Researcher: The binder, a nanobody, covers a mostly helical surface of a SAM domain-containing protein from Percomorphaceae, where leucines and aromatic rings lie among polar side chains.

The target sequence is: HENEQQGTLQLRKINPTEEGQLVLDRNPLEWSVDEVVQFINSTDCASLANIFQEQDIDGQALLLLTLPTVQECMDLKLGPAIKLCHQIERVKVAFYRHNLKSNVGLA

The starting nanobody is: QVQLQESGGGLVQPGGSLRLSCAASGSTSSILMMGWYRQPPGKQREWVATIFDNGLISYADSVKGRFAISRDNAKNTVYLQMNDLKPEDTAVYYCNARGALRPSWGQGTQVTVSS

The predicted pose of the binder on its target:
């Protein structure tokens, strides 16, 4: 039985509050719910991490979240919802950069 | 509400090729991503490839370079071209679609790679 170290997310922290970009070691499409929760706990939205566990939000679901969905499905006021969507957008941007390297890096 | 039907699985020798199809019906205009997962015998289901509604494509490392996902929007069908198949690719392959947080799944198609 191979123990997948990918079940415990290994993020290399870059300044998350400014122009900092996430550097991903694994494709977010493979992230488990636990890995999504670990990501949220690393941000200024850590208090919301339990919601992600309770709603079974894995990496694929995370990439689909938008502000209306966050507000409606998580019952958040606008301020916290905007902060959360900012963190989600950082993952989306990092995913696109990671996916671009993987698909075109040798072409 | 989206219904998914996979086809194209079968028995193939190592090094061979198969093309899987997944036809979507129902509320297909809401689909934002479609993709393929597989479940090898006795193992957990694992992600294989995804194509987004904007055409972006992503692959698992284990299939990159050998598998190609594509979509025919007119037919609401996603394909997985599988080349250079290996015994470890043996699995039930599932089509998946997401337009909301909860996915829709097909019933799966068996791919067996054996001598």
């Amino acid at each position: 039985h191979e123990n997948e170290q990918q079940g415990t997310l290994q993020l290399r922290k870059i300044n998350p509050t400014e122009e900092g970009q996430l550097v991903l070691d694994r494709n977010p499409l493979e992230w488990s719910v636990d890995e999504v929760v670990q990501f949220i706990n690393s941000t200024d939205c850590a208090s919301l991490a339990n919601i992600f566990q309770e709603q079974d939000i894995d990496g694929q679901a995370l990439l689909l979240l938008t502000l209306p969905t966050v507000q409606e499905c998580m019952d958040l006021k606008l301020g916290p919802a905007i902060k959360l969507c900012h963190q989600i957008e950082r993952v989306k941007v990092a995913f696109y950069r990671h996916n671009l390297k993987s698909n075109v890096g040798l072409a | 509400q989206v219904q998914l039907q996979e086809s194209g699985g079968g028995l193939v020798q190592p090094g061979g090729s198969l093309r899987l199809s997944c036809a979507a019906s129902g509320s297909t205009s809401s689909i934002l991503m479609m993709g393929w997962y597989r479940q090898p015998p006795g193992k957990q289901r694992e992600w294989v490839a995804t194509i987004f509604d904007n055409g972006l494509i992503s692959y698992a490392d284990s299939v990159k370079g050998r598998f190609a996902i594509s979509r025919d929007n007119a037919k609401n069908t996603v394909y997985l071209q599988m080349n250079d198949l290996k015994p470890e690719d043996t699995a039930v392959y599932y089509c998946n679609a997401r337009g909301a947080l909860r996915p829709s799944w097909g019933q799966g198609t068996q791919v067996t790679v054996s001598s």

Numbering is sequential along each chain, with no antibody scheme. How does the nanobody sit?

Modeller: Its CDR1 and CDR3 meet the target around Asp58, Gln60 and Leu64. CDR2 and nearby framework residues cover the target's Asn27, Leu29, Phe95, Tyr96 and Asn99. All structures and binding outcomes here are computed, and none is measured.

Researcher: How does Leu32→Glu/Met33→Leu/Ala100→Pro in the nanobody alter the interaction?

Modeller: The predicted interaction is enhanced, and this candidate becomes the working design. In CDR1, Leu33 keeps methionine's contacts with the target's Gln60 and Leu64, while Glu32 only grazes Leu64, where leucine packed. In CDR3, alanine skimmed that same Leu64, and Pro100 now rests on the target's Thr69. The binder's Asn96 gains a hydrogen bond to Gln60, and its Arg98 reaches the target's Ala61. Proline may steady the loop, but no single change can take the credit.

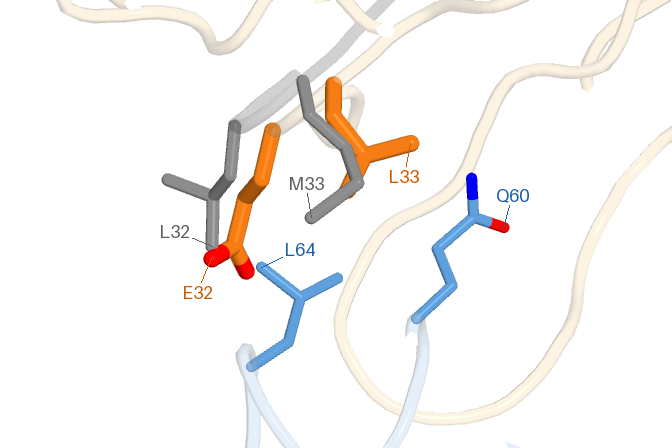
Met33→Leu and Leu32→Glu beside the target's Gln60 and Leu64, with old side chains gray, new ones orange and target residues blue. In every panel, a dashed line is a polar contact in that particular model; only those that persist from model to model count as bonds in the text.

Researcher: Which way does Leu33→Phe/Ser58→Trp/Pro100→Tyr move binding?

Modeller: Sharply downward in the prediction, with no reliable pose. Three large rings replace compact side chains. The binder's Ser58, in CDR2, had hydrogen-bonded to the target's Asn27 and Asn99 while lying against Phe95. Tryptophan probably cannot fit there, though crowding at the other two positions could also matter.

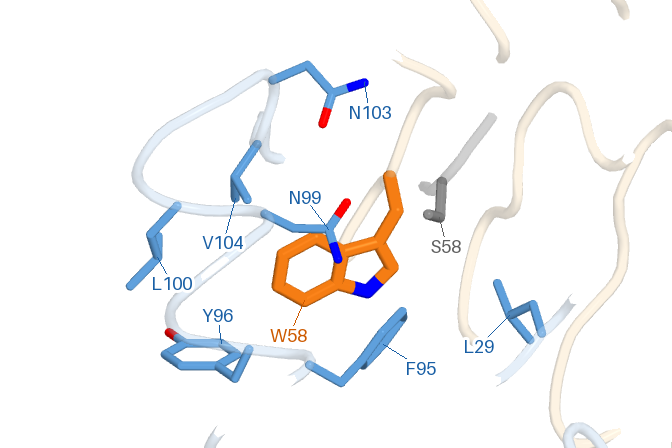
Ser58→Trp with the target's Leu29, Phe95, Tyr96 and Asn99.

Researcher: Does Leu33→Gly/Phe52→Gly/Asn96→Thr gain or lose affinity?

Modeller: It loses much of its predicted affinity, and its placement is uncertain. The glycines remove the side chains that covered the target's Gln60 and Leu64, from position 33, and Leu29 and Phe95, from position 52. That presumably leaves hydrophobic surface bare, and threonine may not reproduce asparagine's bond to Gln60.

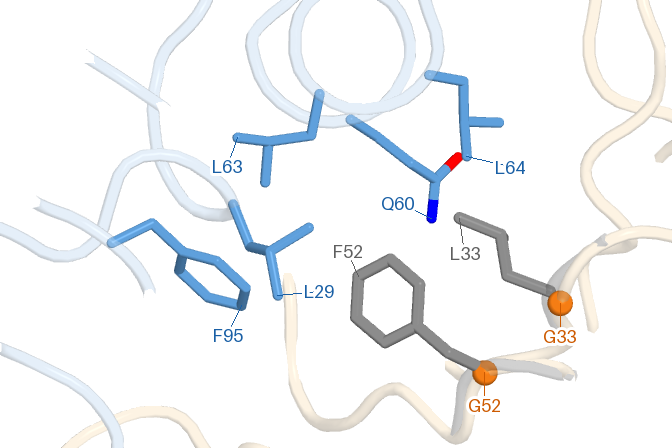
Phe52→Gly and Leu33→Gly laid onto the working design's pose, near the target's Leu29, Gln60, Leu64 and Phe95.

Researcher: What does Phe52→Met/Leu56→Ile do to the interaction?

Modeller: The modelled interaction is greatly diminished. Met52 still touches the target's Phe95 but loses Leu29. Ile56 keeps leucine's contacts with the target's Phe95 and Tyr96 and adds Asn99, while the binder's Ser58 comes away from Phe95. Both replacements are hydrophobic, so shape seems to matter here as well.

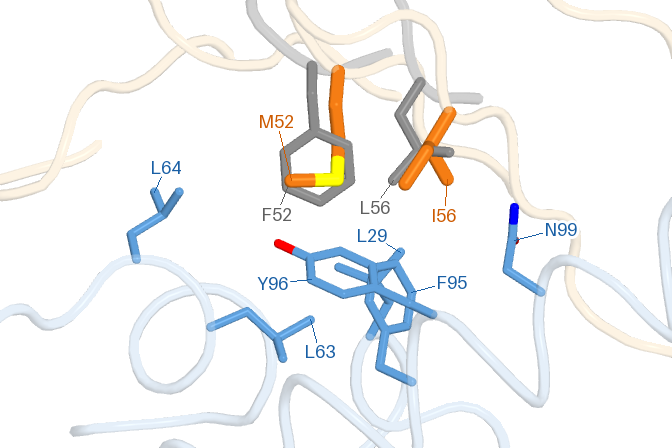
Leu56→Ile and Phe52→Met with the target's Leu29, Phe95, Tyr96 and Asn99.

Researcher: In what direction, if any, does Tyr59→Trp/Gly99→Ser move binding?

Modeller: Predicted binding stays about level, so neither change is kept. Trp59 reaches the target's Asn103 and Leu106, where tyrosine had no lasting contact. Ser99 gives up glycine's faint touch on the target's Leu64. Added contact at this edge may be worth little, or the two changes may cancel.

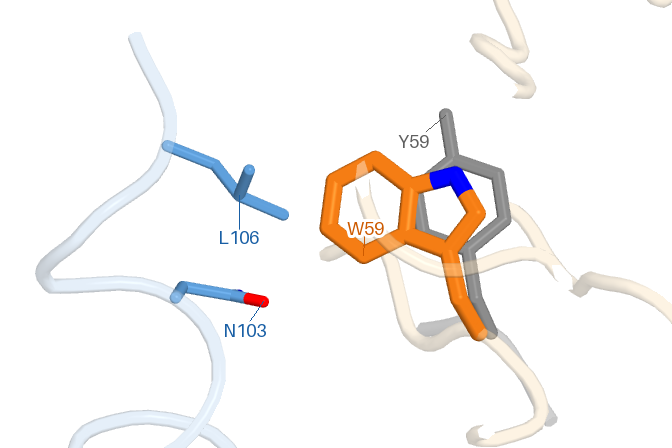
Tyr59→Trp beside the target's Asn103 and Leu106.

Researcher: Is affinity gained or lost with Glu32→Ala/Phe52→Trp/Pro100→Asn?

Modeller: A large loss is predicted. Ala32 grazes the target's Leu64 just as glutamate did. Trp52 keeps the target's Phe95 but trades Leu29 for Leu63 and Leu64, and the binder's Ser58 loses both its bond to Asn27 and its contact with Phe95. Asn100 leaves the target's Thr69, though the binder's Leu101 picks up Leu65. The bigger ring may disturb the CDR2 fit, but losing proline could contribute too.

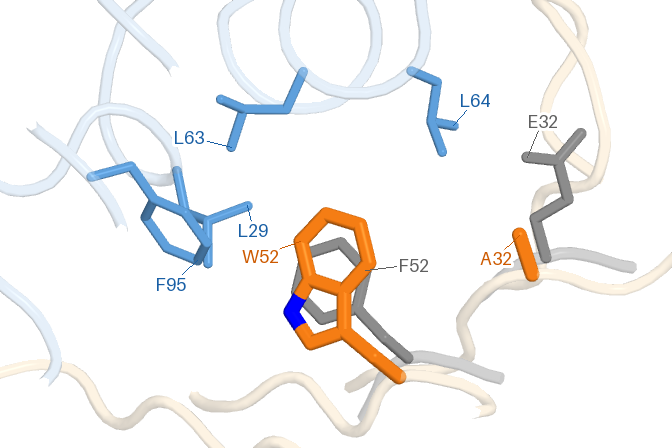
Phe52→Trp and Glu32→Ala with the target's Leu29, Leu63, Leu64 and Phe95.

Researcher: How is the interaction altered by Leu56→Ile/Ser58→Val/Pro100→Ala?

Modeller: It is strongly diminished in the model. Val58 lies against the target's Phe95 and Asn99, but has no hydroxyl to make serine's hydrogen bonds. The backbone of the binder's Ile57 also loses its bond to Asn99. Ile56 slides from the target's Phe95 toward Leu100, and the binder's Ala100 holds no contact. Packing apparently makes a poor substitute for those polar links.

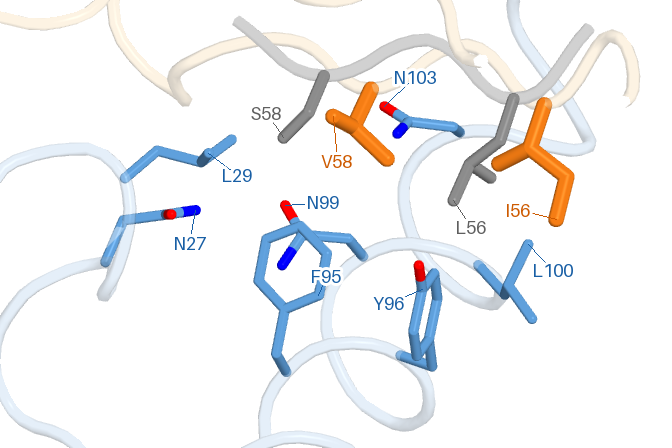
Ser58→Val and Leu56→Ile with the target's Asn27, Phe95, Tyr96, Asn99 and Leu100.

Researcher: Where does Leu33→Ser/Leu56→Trp send binding?

Modeller: Downward, by prediction, and the pose shifts. Ser33 loses the target's Gln60 and scarcely reaches Leu64. Trp56 leaves the target's Phe95 and lies on Tyr96, Asn99 and Leu100. The binder's Asn96 and Arg98 both lose their hydrogen bonds to Gln60. Less bulk on one side and more on the other may tilt the nanobody.

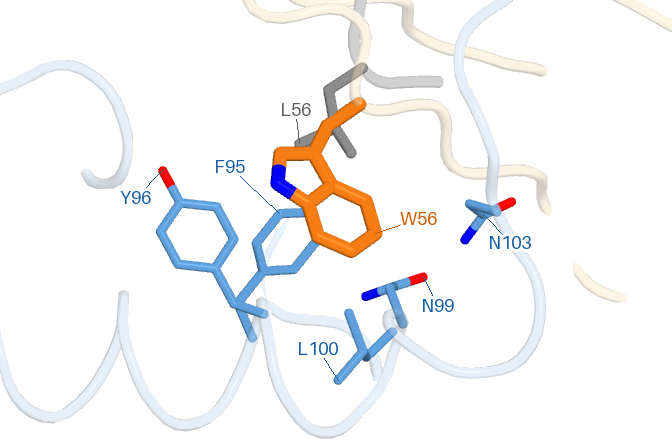
Leu56→Trp with the target's Phe95, Tyr96, Asn99 and Leu100.

Researcher: Does Phe52→Asn/Arg98→Lys gain or lose affinity?

Modeller: Predicted affinity drops steeply, and no dependable pose emerges. The binder's Arg98 had formed a salt bridge with the target's Asp58, hydrogen-bonded to Gln60 and lain against Ala61 and Leu64. Lysine keeps the charge but lacks arginine's flat, multi-donor tip. Asn52 also puts a polar group where a ring covered the target's Leu29 and Phe95.

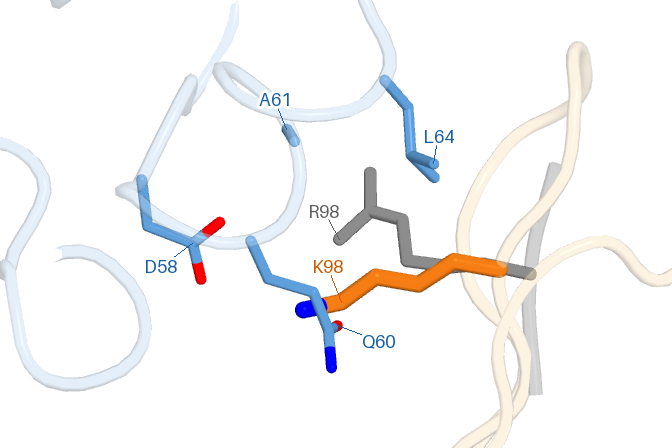
Arg98→Lys laid onto the working design's pose, near the target's Asp58, Gln60, Ala61 and Leu64.

Researcher: And the interaction with Phe52→Leu/Arg98→Lys?

Modeller: Greatly diminished in the prediction, again without a trustworthy pose. Keeping position 52 hydrophobic does not rescue the lysine candidate. That casts suspicion on lysine as a partner for the target's Asp58, but leucine may itself fail to span Leu29 and Phe95.

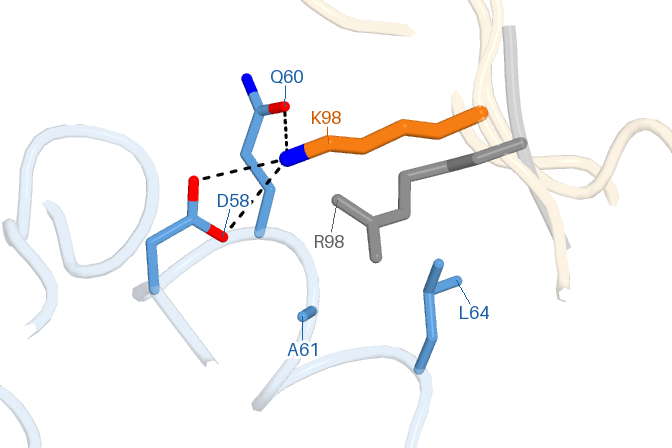
Arg98→Lys with the target's Asp58, Gln60, Ala61 and Leu64.

Researcher: Which way, if any, does Asp53→Asn/Pro103→Ile move binding?

Modeller: Upward in the model, and both changes join the working design. Neither binder position, 53 in CDR2 or 103 in CDR3, touches the target steadily before or after, and the binder's Arg98 even loses its hydrogen bond to Gln60. The contacts don't explain the gain. Removing a negative charge or freeing the CDR3 backbone might help indirectly.

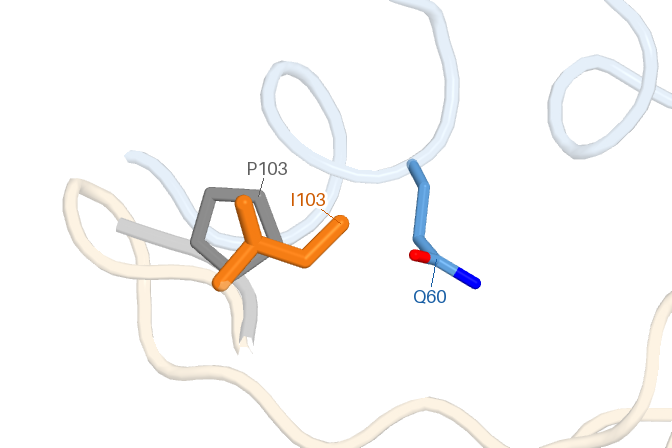
Pro103→Ile with the target's Gln60.

Researcher: Does Ile57→Ala/Arg98→His gain or lose affinity against that design?

Modeller: It is predicted to lose heavily, with no settled pose. Histidine is shorter than arginine and mostly neutral, so it is unlikely to keep the salt bridge to the target's Asp58. The binder's Ile57 bonded to the target's Asn99 and Asn103 through its backbone, which alanine could do in principle. That makes histidine the likelier cause.

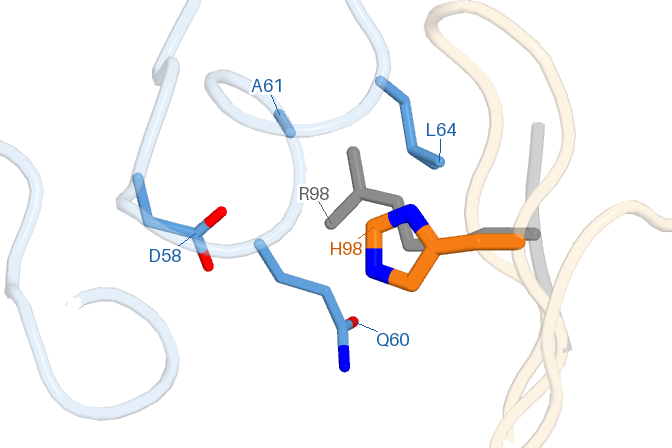
Arg98→His laid onto the working design's pose, near the target's Asp58, Gln60, Ala61 and Leu64.

Researcher: How does Leu33→Ser/Phe52→Ser affect the interaction?

Modeller: The computed interaction is far weaker, and the nanobody has no clear placement. In the working design, both residues press on the target's Leu64, and Phe52 also covers Leu29 and Phe95. Two small polar side chains probably leave that hydrophobic patch unfilled.

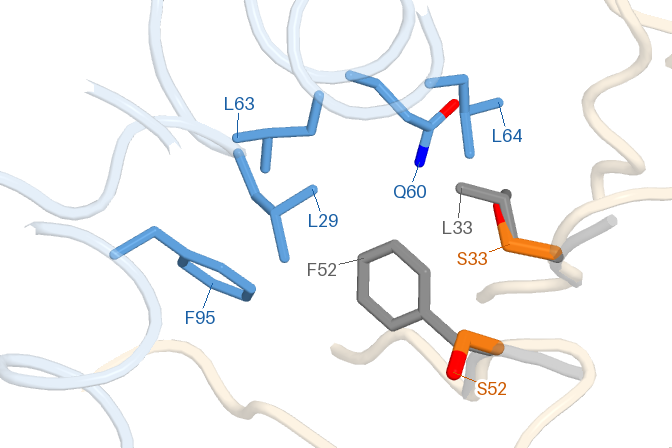
Phe52→Ser and Leu33→Ser laid onto the working design's pose, near the target's Leu29, Leu64 and Phe95.

Researcher: In what direction does Leu56→Ile/Ser58→Asn/Ile103→Glu take binding?

Modeller: The prediction moves downward. Asn58 keeps serine's bonds to the target's Asn27 and Asn99 and adds contact with Leu29, but Ile56 trades Phe95 for Asn99. The binder's Trp47, Phe52 and Ile57 lose their links to the target's Asn27, Leu64 and Asn99 respectively, although Arg98 regains its bond to Gln60. Glu103, like isoleucine, makes no lasting contact. Keeping position 58 polar may be why this falls less than the candidate with Ile56 and Val58.

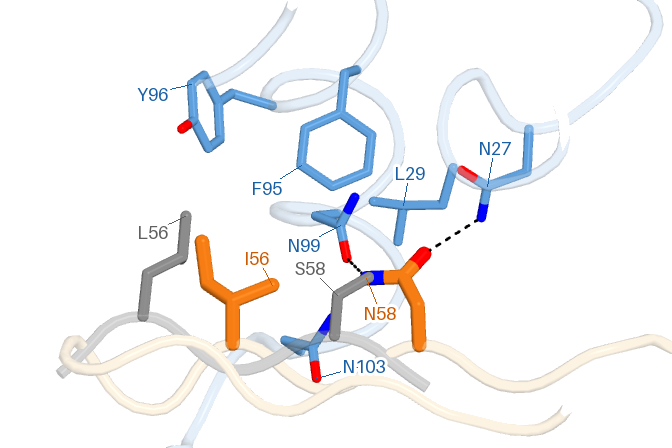
Ser58→Asn and Leu56→Ile with the target's Asn27, Leu29, Phe95, Tyr96 and Asn99.

Researcher: Is there a gain or loss of affinity with Leu33→Met/Ser58→Val/Pro100→Leu?

Modeller: A large predicted loss. Met33 adds contact with the target's Gln60, while Leu100 in the binder keeps Thr69 but drops Leu64. The binder's Phe52 also leaves the target's Leu64, and its Leu101 leaves Cys73. Valine again forfeits serine's two hydrogen bonds, and the Ile57 backbone bond to the target's Asn99 goes too. That repetition suggests valine is poorly suited, though both valine candidates also lack Pro100.

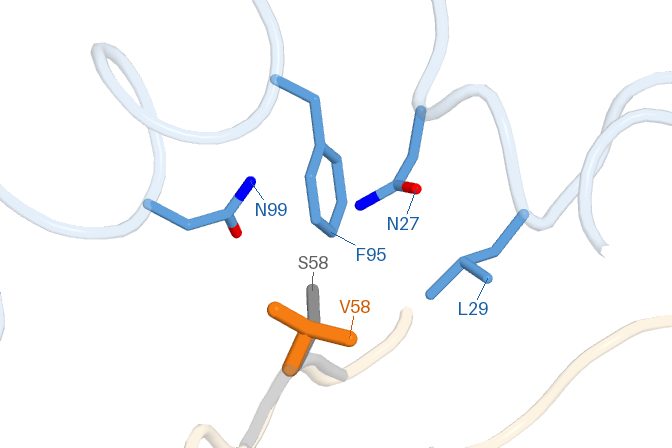
Ser58→Val with the old binder laid onto the new pose, near the target's Asn27, Leu29, Phe95 and Asn99.

Researcher: What happens to the interaction with Phe52→Ile/Ser58→Tyr/Leu101→Val?

Modeller: It is severely diminished in the model, with no pose to rely on. Isoleucine removes the ring spanning the target's Leu29, Leu64 and Phe95. Tyrosine has a hydroxyl, but probably holds it too far out to bridge the target's Asn27 and Asn99. Valine shortens the side chain that reached the target's Cys73. Any of these could contribute.

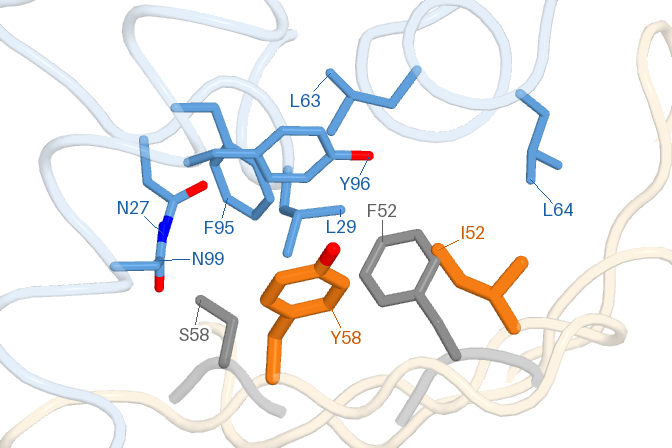
Ser58→Tyr and Phe52→Ile with the target's Asn27, Leu29, Leu64, Phe95 and Asn99.

Researcher: Which design comes out best overall?

Modeller: The one carrying Leu32→Glu/Met33→Leu/Asp53→Asn/Ala100→Pro/Pro103→Ile. It is predicted to bind better than the start, with moderate confidence in its interface.

Its sequence is: QVQLQESGGGLVQPGGSLRLSCAASGSTSSIELMGWYRQPPGKQREWVATIFNNGLISYADSVKGRFAISRDNAKNTVYLQMNDLKPEDTAVYYCNARGPLRISWGQGTQVTVSS

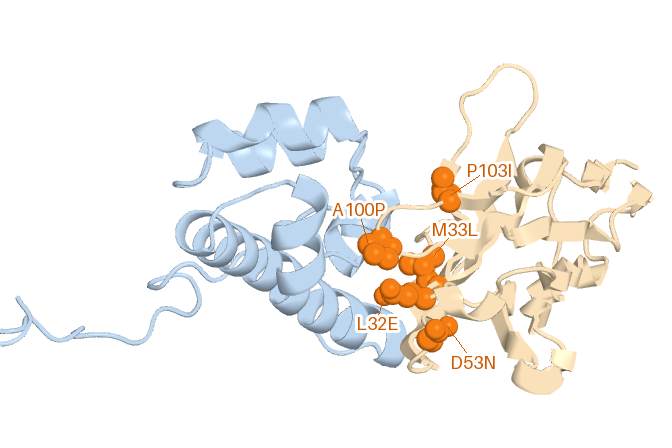
The whole final complex, with the target pale blue, the binder pale orange and side chains that differ from the start as orange spheres.

Researcher: So what does this target want from a binder?

Modeller: The changes came in groups, so the case for each position is inferred. The predictions favor hydrophobic cover of the right shape: Phe52 across the target's Leu29, Leu64 and Phe95, Leu56 on its Phe95 and Tyr96, and Leu33 on its Leu64, with compact Pro100 against its Thr69. The framework's Trp47 and Thr50, never varied, also cover Leu29.

Around that, they favor matched polar partners: Arg98 for the target's Asp58, Tyr37 and Asn96 for its Gln60, small Ser58 between its Asn27 and Asn99, and the Ile57 backbone along its Asn99 and Asn103.

They argue against replacing the binder's Phe52, Leu56 or Arg98, even with close relatives, against valine or large rings at position 58, and against tiny or aromatic side chains at position 33.